Biochemist: The target is an ABM domain-containing protein from the Terrabacteria group.

Target sequence: MPFMIRFDQGTVTVEQYHAINQGLEDAGQGNPVGREYHVGYIEDDGRLSVVDIWDSMENFETFGETLLPVLEAVGADAGEPRILPVDNIILGQ

Starting nanobody, numbered sequentially: EVQLVESGGGLVQAGESLRLSCAASGSTRYVSEYGWYRQPPGKQREGVAAIKLWGRLEYAESVKGRFAISKANAKNTVYLQMNSLRPEDTAVYYCKVRKNLRDYWGQGTQVTVSS

The predicted pose of the binder on its target:
Amino acid sequence: MPFMIRFDQGTVTVEQYHAINQGLEDAGQGNPVGREYHVGYIEDDGRLSVVDIWDSMENFETFGETLLPVLEAVGADAGEPRILPVDNIILGQ
Amino acid sequence: EVQLVESGGGLVQAGESLRLSCAASGSTRYVSEYGWYRQPPGKQREGVAAIKLWGRLEYAESVKGRFAISKANAKNTVYLQMNSLRPEDTAVYYCKVRKNLRDYWGQGTQVTVSS
Repeated sequence: MPFMIRFDQGTVTVEQYHAINQGLEDAGQGNPVGREYHVGYIEDDGRLSVVDIWDSMENFETFGETLLPVLEAVGADAGEPRILPVDNIILGQ
Repeated sequence: EVQLVESGGGLVQAGESLRLSCAASGSTRYVSEYGWYRQPPGKQREGVAAIKLWGRLEYAESVKGRFAISKANAKNTVYLQMNSLRPEDTAVYYCKVRKNLRDYWGQGTQVTVSS
């Protein structure tokens, strides 16, 4: 059962988001096992939020072990993720 | 740089309850797991309960429904509520924290369950 993960409770800026992505790439986790989709989107107030689809909680938890130190190094507050079971995914063309 | 002190162990009768506490000092920001492990007499250390990153609770099959792990963030303290204790739960119980891909361990607290 896939899970939708929303990081929309934090205060991440677009600049921080790119620094986080670079830190993940540097740690070998730019394309982590189990992340099926990643969408970074801009809120009306300019903050960066994320929606991910993960194949399992275990893979997301494992990724989190790399994500947390990267967030610390960047000084970013991603907030608590909202974790929701996925009912259906319809792929585009 | 995380220090852990367990407390709450002791001698109890089978069927009774006990609550273990683990006080964490030092920086607990960016902790990815809080856990309880135990080492029965003459056996290897085994996992008992964990709070995984973002709150998922995980339990050893032998303790499911009897034990409950929790955390009081304001006190930086992890608890293990142990109900319906059995002689086979006798062990030294250890608190563990995982941070920055490293494990930090307490020194342990003895739990002895008499029949």

Structural biologist: All structures and binding outcomes here are computed predictions, and none has been measured.

Biochemist: What does L53F do in the binder's CDR2?

Structural biologist: It underperforms in silico. The parent's leucine rests against G64 and L68 on a target helix, while the variant has no reliable pose. A rigid ring may fit poorly so close to the helix backbone.

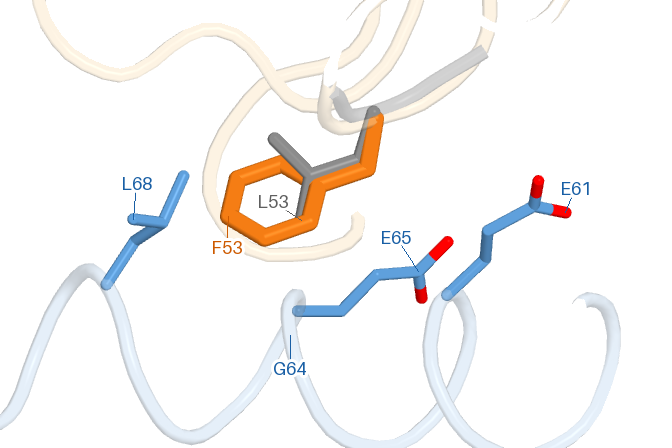
L53F overlaid on the parent's pose near G64 and L68, with the old side chain gray, the new one orange and target residues blue. Dashes in these pictures mark polar contacts in a single prediction; the discussion ignores those that don't recur across predictions.

Biochemist: And L53Y together with Y30G in CDR1?

Structural biologist: The pair is predicted to impair binding, and its placement is uncertain. Glycine removes the ring that lies against the target's L68 and E72, while position 53 again turns aromatic. Either could be responsible.

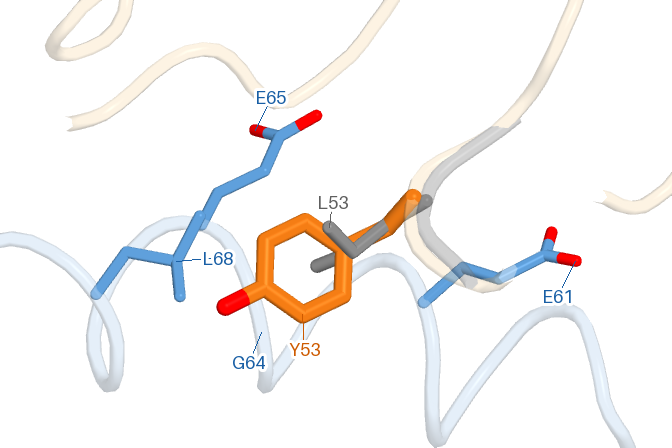
L53Y overlaid on the parent's pose beside target G64 and L68.

Biochemist: How about Y30K with W54M?

Structural biologist: This design is less likely to bind, by the model, and finds no convincing pose. It gives up both Y30's ring and that of W54, which covers the target's F60, G64 and P81. Flexible chains may be poor substitutes for those broad surfaces.

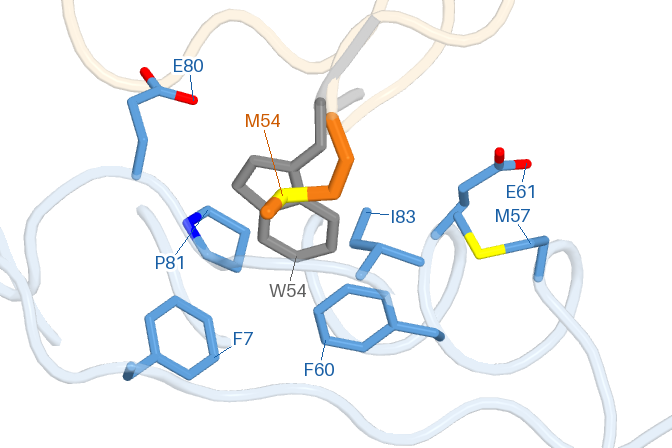
W54M overlaid on the parent's pose near target F60 and P81.

Biochemist: What happens with R56T in CDR2?

Structural biologist: Predicted binding is about the same. Arginine's salt bridge to the target's E61 goes, and threonine makes no lasting contact. Elsewhere, Y30 gains packing on L71 and a hydrogen bond to A76's backbone, and the binder's S32 bonds to E65, which may compensate.

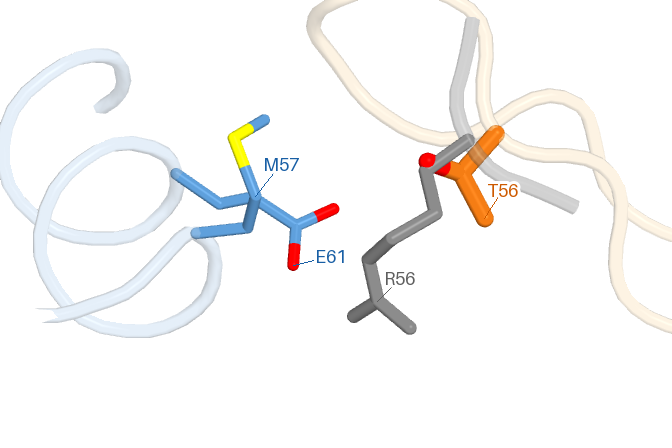
R56T beside target M57 and E61.

Biochemist: And W54M by itself?

Structural biologist: It underperforms the parent in silico, with no dependable pose. Losing tryptophan is therefore enough to hurt, probably because methionine cannot cover F60, G64 and P81 as the flat indole does.

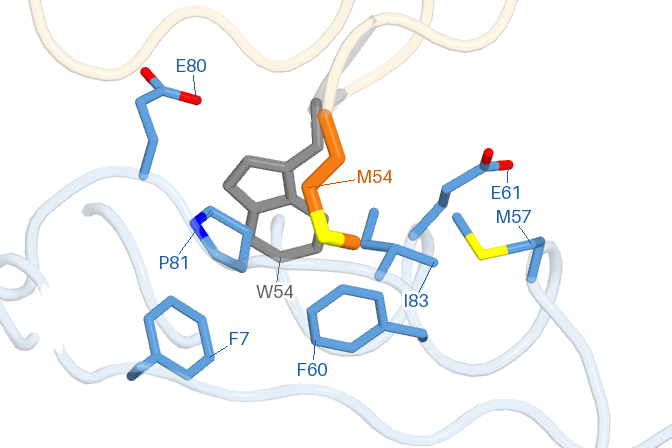
W54M alone, overlaid on the parent's pose by target F60 and P81.

Biochemist: What about L53M with G55V, both in CDR2?

Structural biologist: Together they are predicted to improve binding, and this becomes the parent. M53 keeps G64 and L68 and also reaches F60 and E61. V55 meets I83 on a target strand, where glycine had no steady contact.

The pose shifts: W54 leaves F60 and G64 and now lies against F7, L68, E80 and P81. In CDR1, R29 gains a salt bridge to D77, while Y30 adds L71 and a hydrogen bond to A76's backbone. Broader hydrophobic packing plausibly helps, though neither replacement can be credited alone.

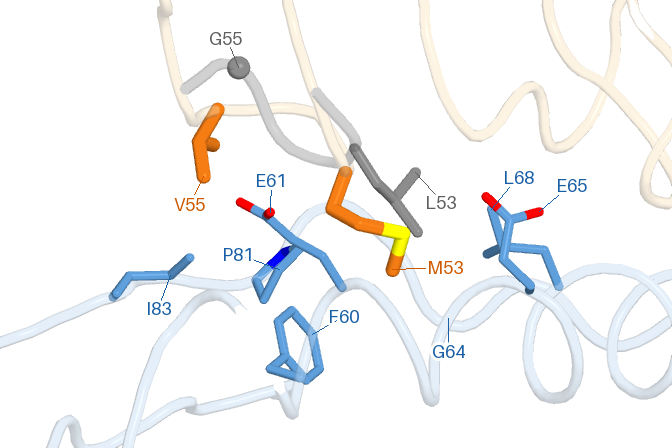
L53M and G55V among target F60, E61, G64, L68 and I83.

Biochemist: How does R56Q fare on this parent?

Structural biologist: It performs about equally in silico, so arginine stays. R56 lies against the target's M57 and E61 and pairs with the latter's charge, whereas glutamine only grazes them. As with threonine, the salt bridge seems dispensable.

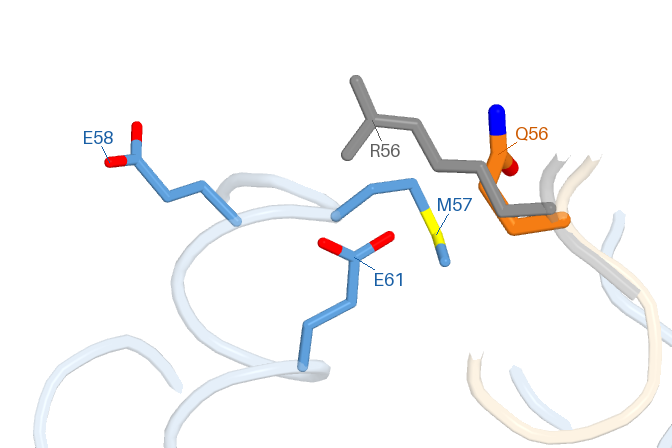
R56Q near target M57 and E61.

Biochemist: What of W54Q plus V55M?

Structural biologist: That design is far less likely to bind, by the model, which cannot place it reliably. A smaller, polar amide replaces the indole against F7, L68, E80 and P81, and a longer chain replaces valine at I83. Tryptophan's loss is a likely cause, given W54M, but V55M may contribute.

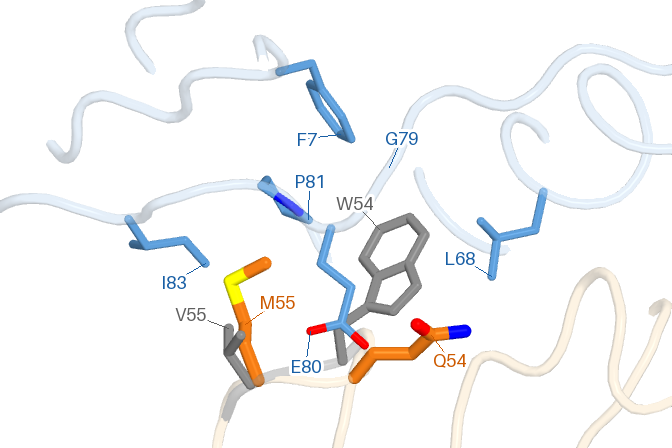
W54Q and V55M overlaid on the parent's pose near target F7, L68, P81 and I83.

Biochemist: In CDR3, what do N100Y and L101Y do together?

Structural biologist: They are predicted to impair binding severely. The parent's N100 sits against the target's P69, and L101 against E65. No credible pose emerges with the tyrosines, perhaps because their rings crowd this part of the helix.

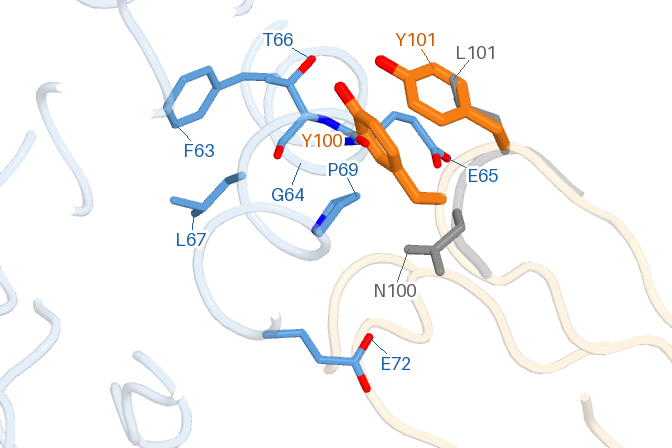
N100Y and L101Y overlaid on the parent's pose along target E65 and P69.

Biochemist: And N100Y with S32R in CDR1?

Structural biologist: This underperforms by a wide margin in silico, again without a trustworthy pose. Serine's hydrogen bond to the target's E65 is replaced by a much longer arginine that may lack room despite its complementary charge. N100Y is common to both pairs, which makes it suspect without isolating it.

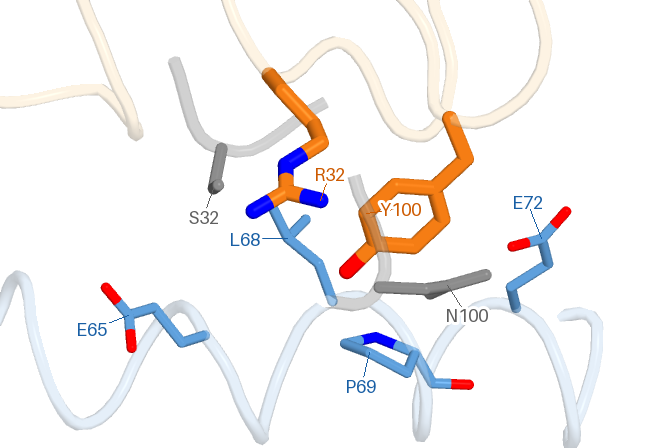
S32R and N100Y near target E65, L68 and P69.

Biochemist: What does K52T do in CDR2?

Structural biologist: It makes binding less likely, by the model. Lysine lies along the target's E61, which threonine hardly reaches. W54 regains F60 but loses E80, while M53 loses F60 and V55 loses I83. The long, positive side chain may help seat the whole loop.

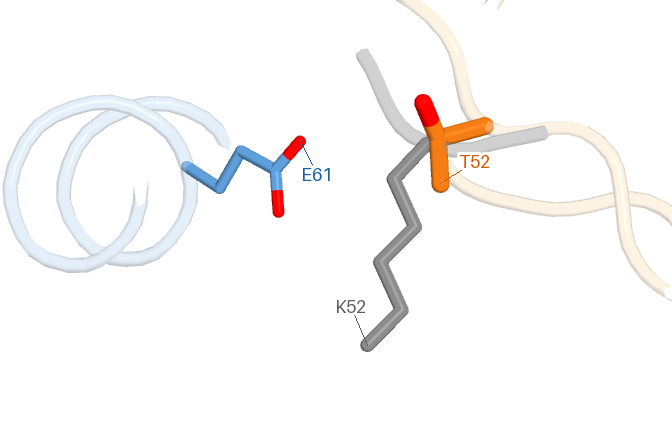
K52T beside target E61.

Biochemist: How about S27Y and R29Y in CDR1?

Structural biologist: The model predicts greatly impaired binding and leaves the pose unresolved. S27 only brushes the target's E72, but R29 forms a salt bridge with D77 in a target loop. Lost charge pairing, added bulk or both could explain it.

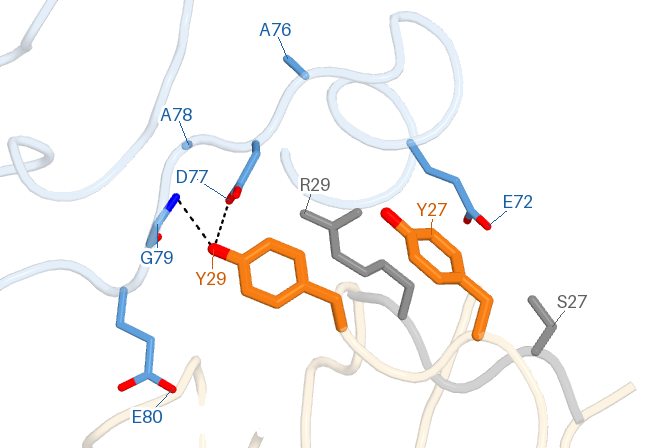
S27Y and R29Y overlaid on the parent's pose near target E72 and D77.

Biochemist: And L101R in CDR3?

Structural biologist: It outperforms the parent in silico and is carried forward. Arginine keeps leucine's packing on the target's E65 and adds hydrogen bonds to that residue's backbone and to T66. A long chain tipped with positively charged donors seems well suited to this polar, acidic spot.

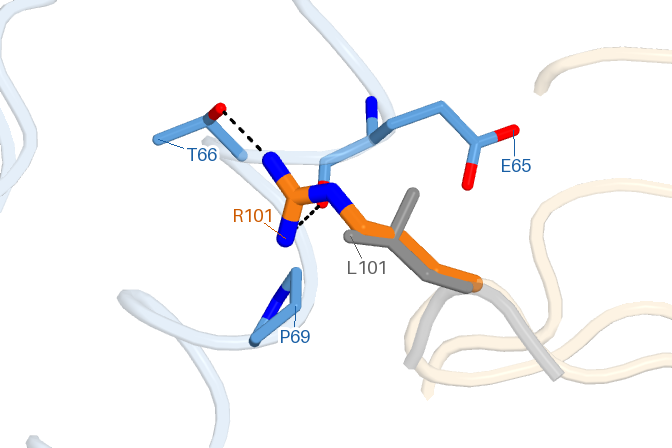
L101R against target E65 and T66.

Biochemist: What comes of S32N?

Structural biologist: The design is more likely to bind, by the model, and becomes the parent. Serine's hydrogen bond to E65 gives way to one from asparagine to the target's G64 backbone, along with packing on L68. Glycine leaves the backbone accessible, and the amide may have just the reach to use it.

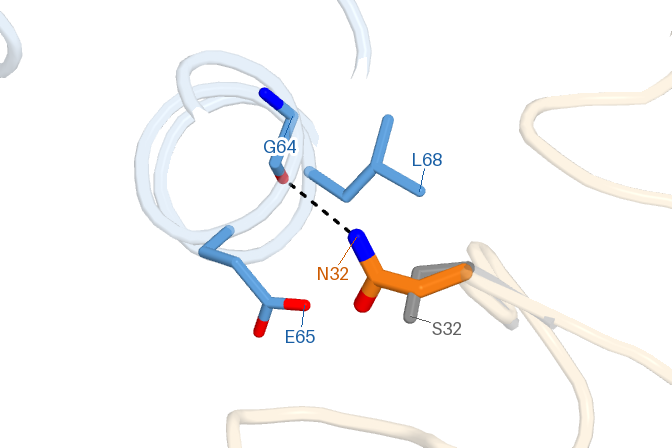
S32N among target G64, E65 and L68.

Biochemist: What about R101G?

Structural biologist: It is predicted to impair binding, so arginine remains. Glycine scarcely meets the target's E65, the hydrogen bonds there and to T66 disappear, and neighboring N100 loses P69. Arginine may both grip the helix and steady CDR3.

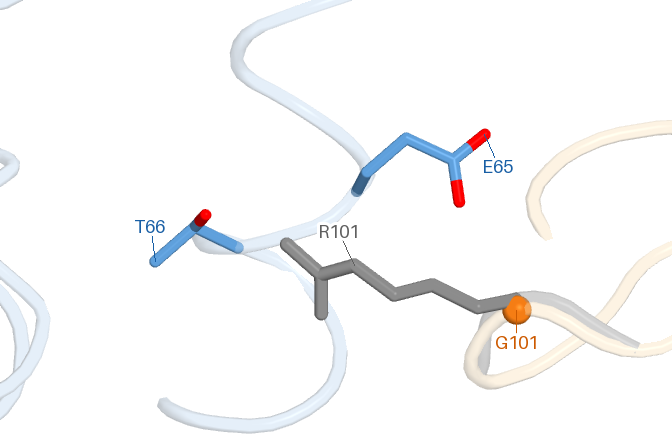
R101G near target E65 and T66.

Biochemist: How does K52R compare?

Structural biologist: It is level with the parent in silico, and lysine is retained. Both side chains lie against the target's E61. Set beside threonine's result, this suggests that length, positive charge or both matter more than the exact end group.

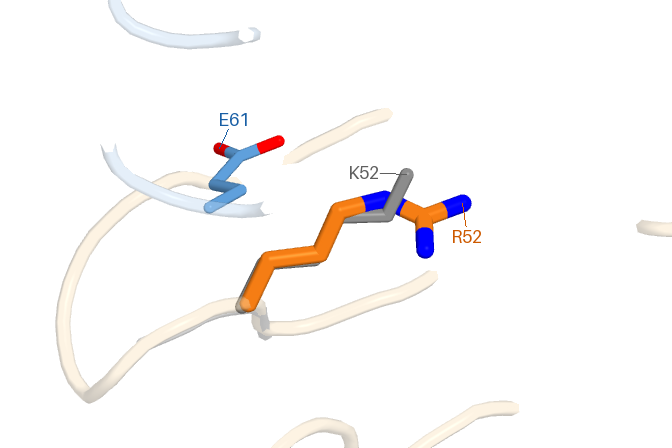
K52R alongside target E61.

Biochemist: And N100S?

Structural biologist: Predicted binding is essentially unchanged, and asparagine stays. Serine makes only glancing contact with the target's P69, so asparagine's packing there apparently adds little.

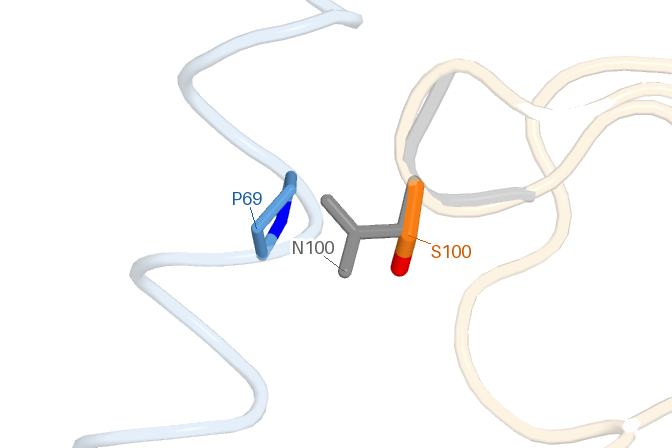
N100S beside target P69.

Biochemist: Which design comes out best overall?

Structural biologist: The one carrying S32N, L53M, G55V and L101R. It far outperforms the starting nanobody in silico, and its interface is predicted with confidence.

Final sequence: EVQLVESGGGLVQAGESLRLSCAASGSTRYVNEYGWYRQPPGKQREGVAAIKMWVRLEYAESVKGRFAISKANAKNTVYLQMNSLRPEDTAVYYCKVRKNRRDYWGQGTQVTVSS

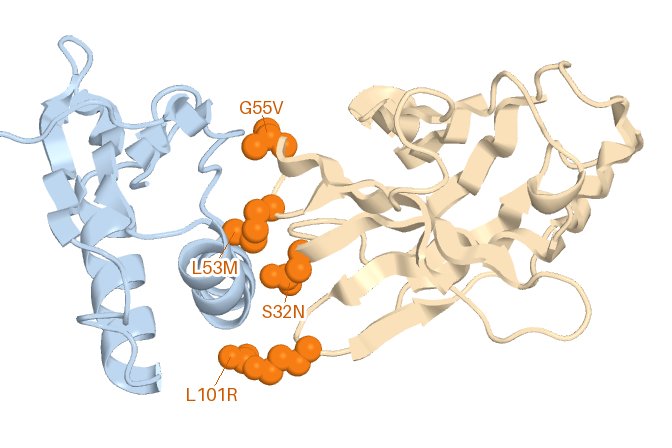
The final complex, with the target pale blue, the binder pale orange and side chains that differ from the start as orange spheres.

Biochemist: So what does this target want from a binder?

Structural biologist: The predictions favor hydrophobic coverage around the target's L68, ringed by polar contacts. In CDR2, that means tryptophan at 54 against F7, L68 and P81, with flexible M53 on the helix and compact V55 on I83, those two supported only as a pair. In CDR1, Y30 covers L68, L71 and E72 and bonds to the backbone of A76 and A78, while a small amide at 32 reaches G64's backbone.

Along the target's acidic surface, the predictions favor long, basic side chains: lysine or arginine at 52 by E61, and arginine at 101 by E65 and T66. The binder's R29, R98 and K99 pair with D77, E65 and E72 respectively, though none is tested alone. Position 56 tolerates threonine or glutamine, and 100 tolerates serine.

The model argues against replacing W54, putting a ring at 53, or cutting back 52 or 101. Designs that remove Y30 or add bulk at 27, 29, 32 or 100 also fare worse in prediction, although that evidence comes only from paired replacements.